A surface that mixes exposed hydrocarbon with charged and hydrogen-bonding groups poses a double problem: a binder must cover the nonpolar parts while compensating the polar ones for the water they lose. The site considered here, on an ATP-dependent DNA ligase family profile domain-containing protein, spreads such a mixture across helix, strand and loop. Every structure and binding outcome described below was computed rather than measured.

The target sequence was: MARKPTARSEFVMFDVVYEDGSQRSNRKVDADLLGGLDGDEPARAAIMEQDRAISEKSGLPPLNIKTIKRSGK

The starting binder, a nanobody, was: QVQLQESGGGLVQAGGSLRLSCAASGSISSIYLIGWYRQAPGKEREFVAAIISGVTTRYRDSVKGRFTISRDNAKNTVYLQMNSLKPEDTAVYYCAAFLLRDDEIYDYWGQGTQVTVSS

The predicted pose of the binder on its target:
């Protein structure tokens, strides 16, 4: 594993499946959010906040997330 | 950066049809939402139709059943098929894309294409 001398920002990539069946790949989530006992649930919240921010700019409601998974890479 | 280029506007009689195109280029893989907004003189810009996450479509109620948004992924182009046009559809139509990159939200807009529906 390649490491920065002082690793400060690492990302984990997630694939998201929405309740309408659509998906988005490679959503970046700060690895520091994932060190706790809640597993990947903080990643869901982070992705939801990103989607909500787009909804505010576009004037359209966000899609409901069905599942998330870490990307295969 | 995303660049959007609209085409297909023009003058059409009421009841007629037009197909608008929006060609997208640049960093398009990040686009979360792409769609159409319109603005008539003296009015606020309003939403018309969009594709969200590449699959889900949304429409303004007044255009449902008359307008269809679609996408050609090979050409990176979004279309708005406008049927049964009415004089109240007269406006400048803008293509807009909304994307998330590095936790920042960006919106990009085309220059607009005029649609005029005569009675």
């Amino acid at each position: 594993m390649a490491r920065k001398p002082t690793a400060r920002s690492e990302f984990v990539m997630f694939d998201v499946v929405y309740e309408d069946g659509s998906q988005r790949s490679n959503r970046k989530v700060d690895a520091d959010l994932l060190g706790g006992l809640d597993g990947d649930e903080p990643a869901r919240a982070a992705i939801m906040e990103q989607d909500r921010a787009i909804s505010e700019k576009s004037g359209l409601p966000p899609l409901n997330i069905k599942t998330i998974k870490r990307s295969g890479k | 950066q995303v660049q959007l280029q609209e085409s297909g506007g023009g003058l059409v009689q009421a009841g007629g049809s037009l197909r608008l195109s929006c060609a997208a280029s640049g960093s398009i893989s990040s686009i979360y939402l792409i769609g159409w907004y319109r603005q008539a003189p003296g009015k606020e810009r309003e939403f018309v139709a969009a594709i969200i996450s590449g699959v889900t479509t949304r429409y303004r109620d007044s255009v449902k059943g008359r307008f269809t948004i679609s996408r050609d992924n090979a050409k990176n182009t979004v279309y708005l098929q406008m049927n049964s046009l009415k004089p109240e559809d007269t406006a400048v139509y803008y293509c807009a894309a909304f994307l998330l990159r590095d936790d920042e939200i960006y919106d990009y807009w085309g220059q607009g294409t005029q649609v005029t529906v005569s009675s």

Residues are numbered sequentially along each chain, without an antibody numbering scheme. In the starting model, the binder's third complementarity-determining loop (CDR3) lay along the target helix from Q50 to S58. CDR2 met target D20, S22 and L63, while CDR1 and the framework reached target R24, I54, S58 and L60. Each step made one change to the binder and was compared with the baseline, the best design up to that point.

The first change, F98T in CDR3, was predicted to be harmful. The phenylalanine had rested against target K57 and S58, whereas the threonine variant could not be placed reliably on the target. A small polar side chain presumably could not replace the ring's broad surface.

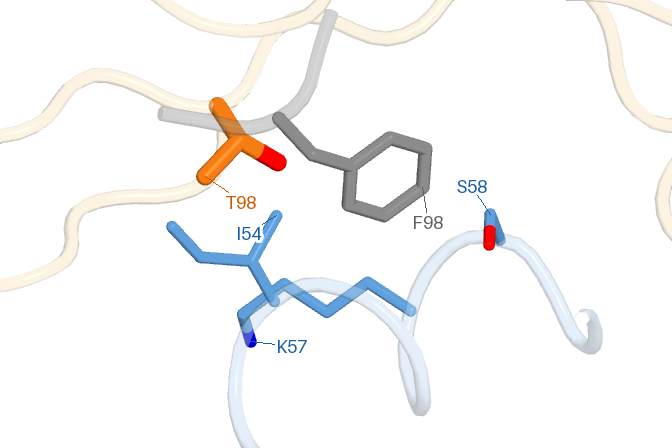
F98T beside target I54, K57 and S58, with the old side chain in gray, the new one in orange and target residues in blue. The close-ups each come from a single predicted structure, whose polar contacts are dashed; the description keeps to bonds found in a majority of the models.

S29F, in CDR1, was computed to be neutral and was not kept. Serine and phenylalanine both only grazed target R24, suggesting that this position was too peripheral for added bulk to matter.

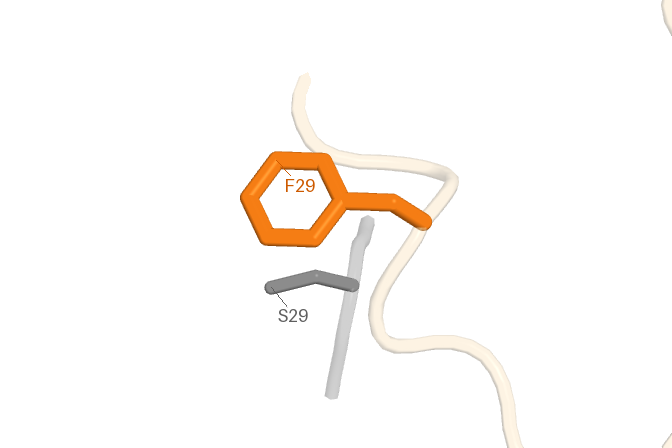
S29F, with no target residue near enough to be drawn.

In CDR2, S53N was predicted to boost binding greatly, and it entered the baseline. Serine had hydrogen-bonded to target S22. Asparagine kept that bond, fitted against S22 and added a hydrogen bond to target R24, although binder T56 lost contact with target L63. The longer amide, which can both donate and accept hydrogen bonds, appeared to suit this polar strand.

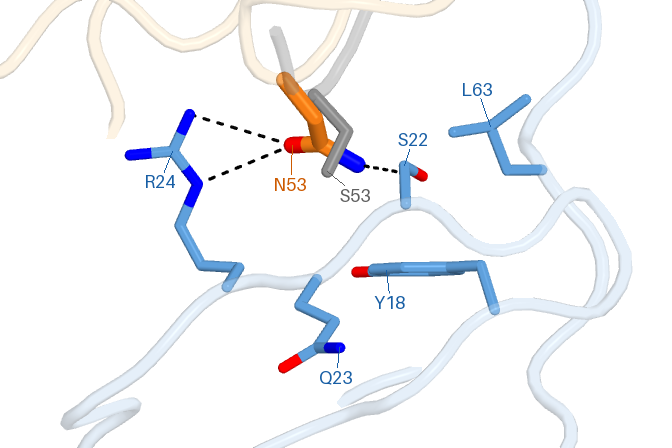
S53N with target Y18, S22, Q23, R24 and L63.

Lengthening that side chain through N53Q was computed to be unfavorable, so asparagine stayed. Glutamine lay against target Y18 and R24 but made neither of the previous hydrogen bonds. Its extra methylene probably carried the amide out of register with the strand.

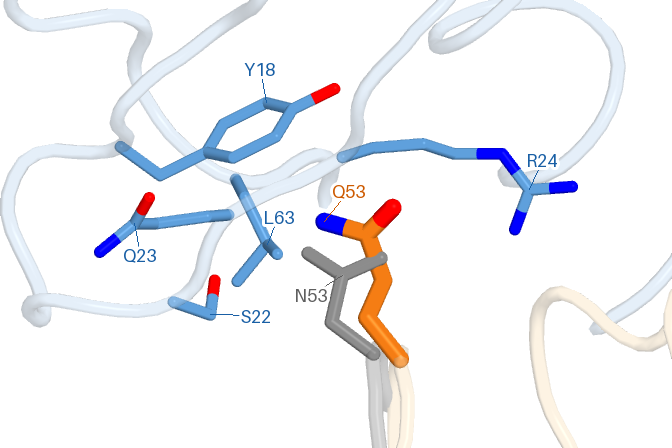
N53Q among target residues including Y18, S22 and R24.

T56F, also in CDR2, was predicted to diminish binding sharply. The ring still touched target D20 but could not reproduce threonine's hydrogen bond to it. Binder V55 also lost contact with target S22, while binder N53 gained some with target R24. Setting a bulky nonpolar group beside a carboxylate, in place of its hydroxyl partner, was the likely cost.

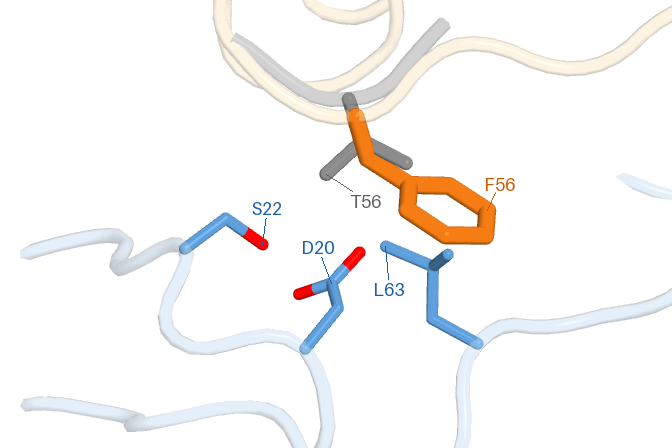
T56F alongside target D20, S22 and L63.

The next step, N53T, was predicted to be harmful. Threonine preserved the hydrogen bond to target S22 and touched target Y18 and R24, and binder T56 regained contact with target L63. The hydrogen bond to R24 was absent, however, and the added packing apparently did not make up for asparagine's fit.

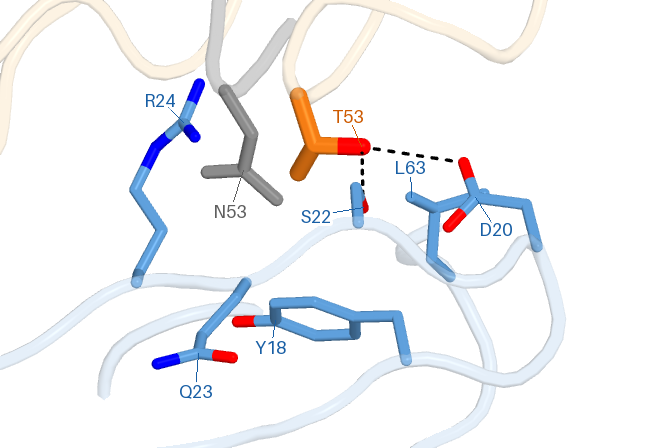
N53T with target Y18, S22, R24, L63 and their neighbors.

Enlarging the CDR3 ring with F98W was computed to be unfavorable. Tryptophan retained the contacts with target K57 and S58 and extended to I54, but the salt bridge between binder D107 and target K57 disappeared. The larger ring may have crowded its surroundings, with the lost bridge a symptom and not necessarily the cause.

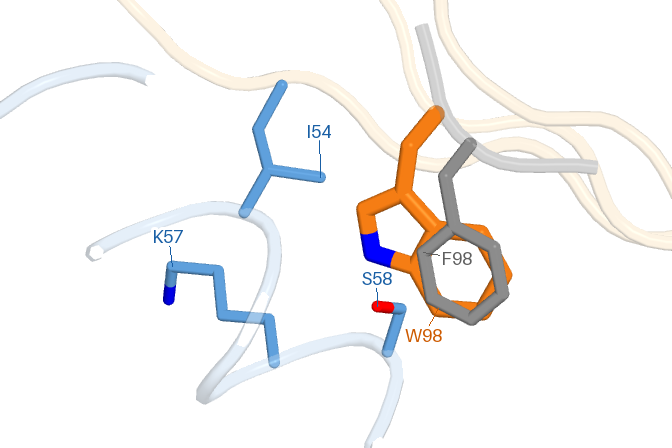
F98W next to target I54, K57 and S58.

N53Y was predicted to be severely harmful. Where asparagine had hydrogen-bonded to target S22 and R24, tyrosine left the complex without a dependable modelled arrangement. A plausible reading was that the space beside the strand could not accommodate an aromatic ring.

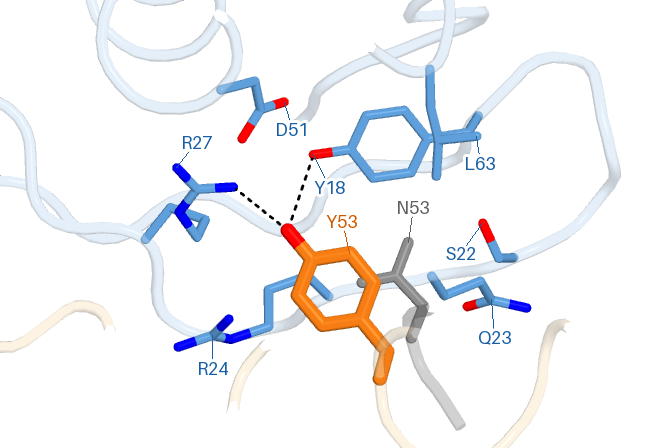
N53Y amid target residues including Y18, S22, R24, R27 and D51.

The CDR3 change L100W was predicted to be harmless but offered no advantage, and leucine was retained. Leucine had contacted target Q50, and tryptophan covered both Q50 and I54. There seemed to be room here for a larger group, though little reward for it.

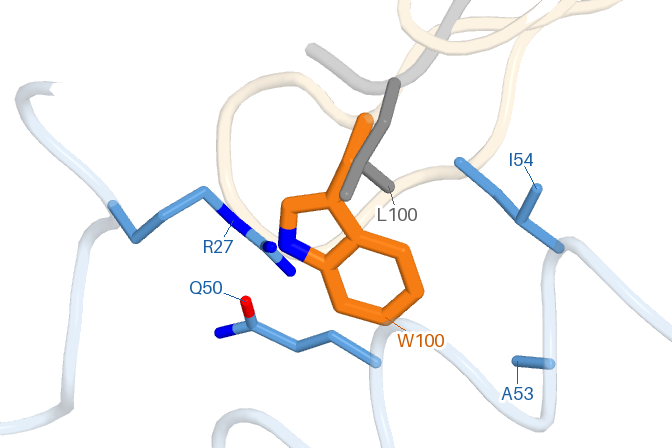
L100W with target R27, Q50, A53 and I54.

In CDR1, L33K was computed to be strongly unfavorable. Leucine had sat against target L60, and no trustworthy placement emerged for the lysine variant. Bringing a charge into a contact between two leucines would be expected to carry a heavy desolvation cost.

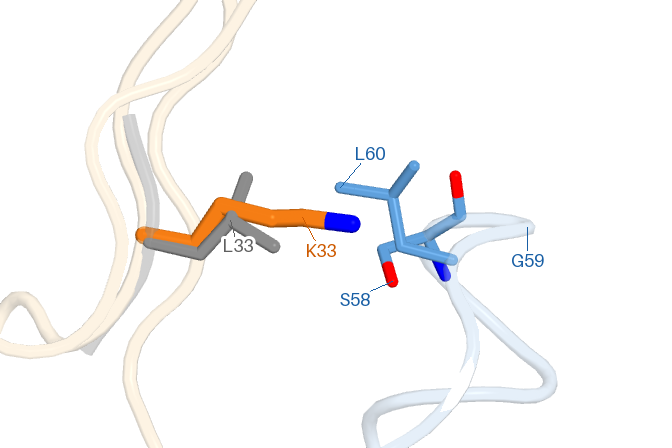
L33K, laid onto the earlier design's pose, with target S58, G59 and L60.

I105P, in CDR3, was predicted to be helpful and was carried forward with S53N. Isoleucine had touched target A53, I54 and K57. Proline kept A53 and K57, while binder L100 took up the contact with I54. Because proline restricts the backbone, it may have steadied the loop in a shape suited to the helix, although the contacts alone did not establish this.

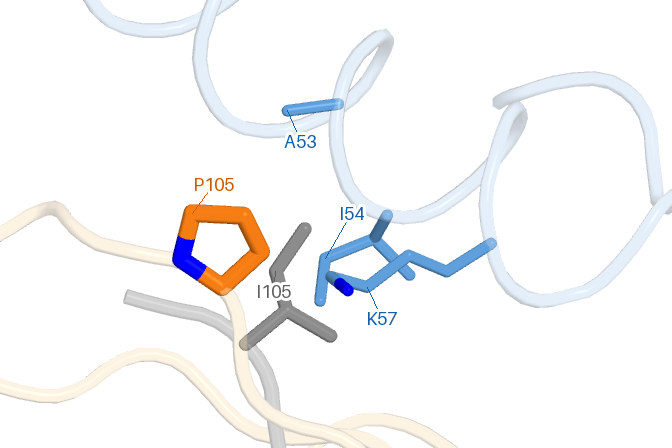
I105P beside target A53, I54 and K57.

F98H was predicted to diminish binding markedly. In the new baseline phenylalanine met target I54, K57 and S58, and histidine met the same residues, so the contacts did not explain the loss. The smaller, more polar imidazole was perhaps a poorer cover for the hydrocarbon of this helix.

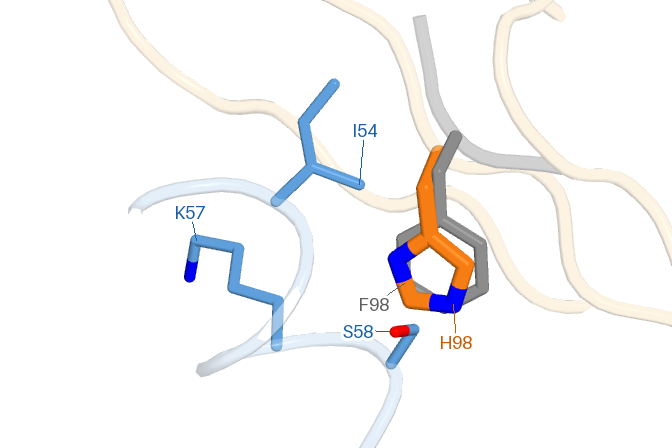
F98H with target I54, K57 and S58.

Trimming a methyl group through T56S left predicted binding about the same, and the baseline stood. Both side chains hydrogen-bonded to target D20. Taken with the phenylalanine result, this suggested that a small hydroxyl-bearing residue mattered here and that the methyl was dispensable.

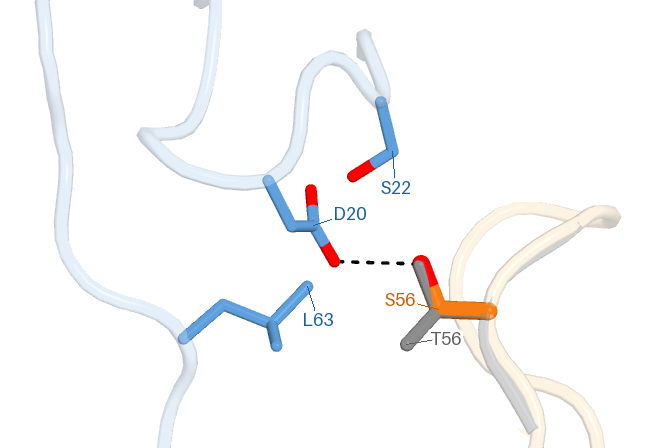
T56S near target D20, S22 and L63.

D103G, in CDR3, was computed to be favorable and joined the baseline. Aspartate had leaned on target Q50, whereas glycine scarcely reached it, so no added contact accounted for the gain. Glycine may have eased a turn in the loop, or spared a carboxylate from partial burial.

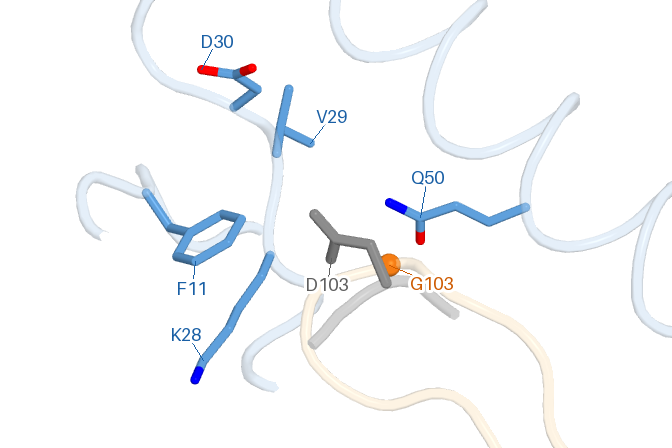
D103G with target F11, K28, V29, D30 and Q50.

L100Q was predicted to be neutral and was not adopted. Leucine had lain against target Q50 and I54. Glutamine kept the I54 contact and hydrogen-bonded to target R24, D51 and the backbone of Q50, but the bond from the backbone of binder I31 to R24 was lost. That loss, together with the cost of desolvating an amide, may have cancelled the gains.

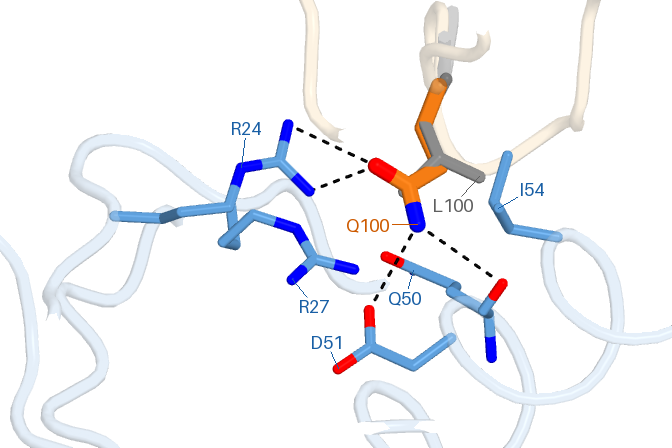
L100Q among target R24, R27, Q50, D51 and I54.

An aromatic replacement in CDR1, L33F, was predicted to diminish binding. Phenylalanine added target S58 to leucine's contact with target L60, and binder N53 came against target Y18. Since the side chain remained nonpolar, its size or shape was the more likely difficulty.

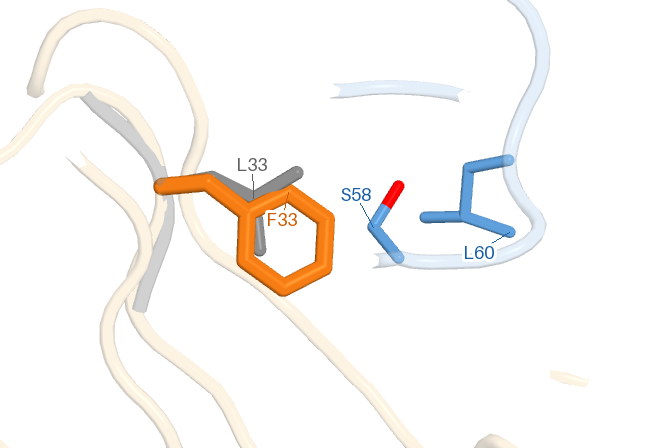
L33F beside target S58 and L60.

D107T, in CDR3, was computed to be neither favorable nor unfavorable, and aspartate remained. Its close contact and salt bridge with target K57 gave way to a marginal approach by threonine, while binder N53 gained contact with target Y18. The bridge probably contributed little on balance, as is common for ion pairs exposed to water.

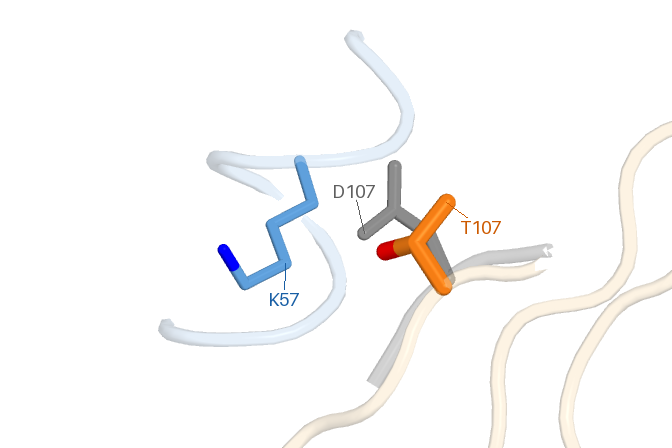
D107T with target K57.

L33W was predicted to be very harmful. Like phenylalanine, tryptophan touched target S58 as well as L60, where leucine had touched only L60. The greater penalty for the larger ring pointed to limited space at this position.

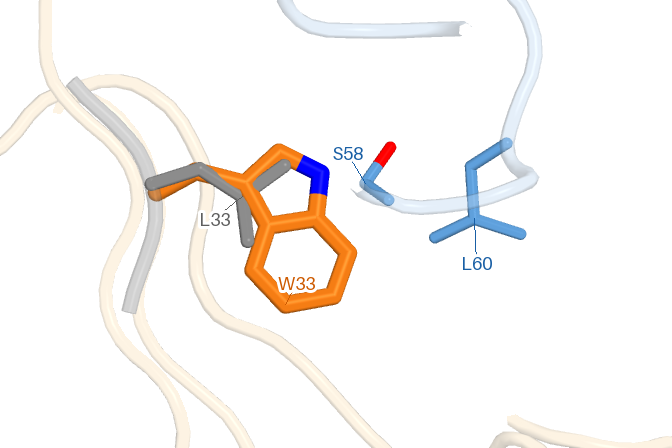
L33W alongside target S58 and L60.

The best design of the series combined S53N, D103G and I105P. It was predicted to bind far better than the starting nanobody, and its interface was modelled with confidence.

Its sequence was: QVQLQESGGGLVQAGGSLRLSCAASGSISSIYLIGWYRQAPGKEREFVAAIINGVTTRYRDSVKGRFTISRDNAKNTVYLQMNSLKPEDTAVYYCAAFLLRDGEPYDYWGQGTQVTVSS

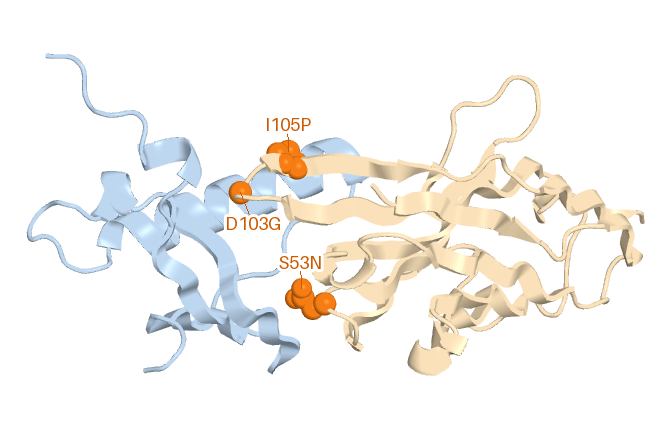
The whole final complex, with the target in pale blue, the binder in pale orange and side chains that differ from the start as orange spheres.

Overall, the predictions favored closely sized side chains at binder positions 33, 53, 56 and 98. Leucine at 33 suited target L60, and phenylalanine at 98 suited target I54, K57 and S58. Position 56 called for a small hydroxyl partner for target D20. Asparagine was preferred at 53, where in the final model it hydrogen-bonded to target S22 and rested against R24 without the earlier bond to it. Other contacts, including binder Y37 with the backbone of target S58 and binder D102 with target K28, were never varied, so their weight remained unknown.

Elsewhere in the binder's CDR3, the predictions favored glycine at 103 and proline at 105, possibly for their effects on the backbone, and tolerated the replacements tried at 100 and 107. They disfavored lysine or aromatic bulk at 33, glutamine, threonine or tyrosine in place of asparagine at 53, phenylalanine at 56, and a larger or more polar residue at 98. Additional contact was not enough in itself: what this target appeared to reward was a match in both size and polarity.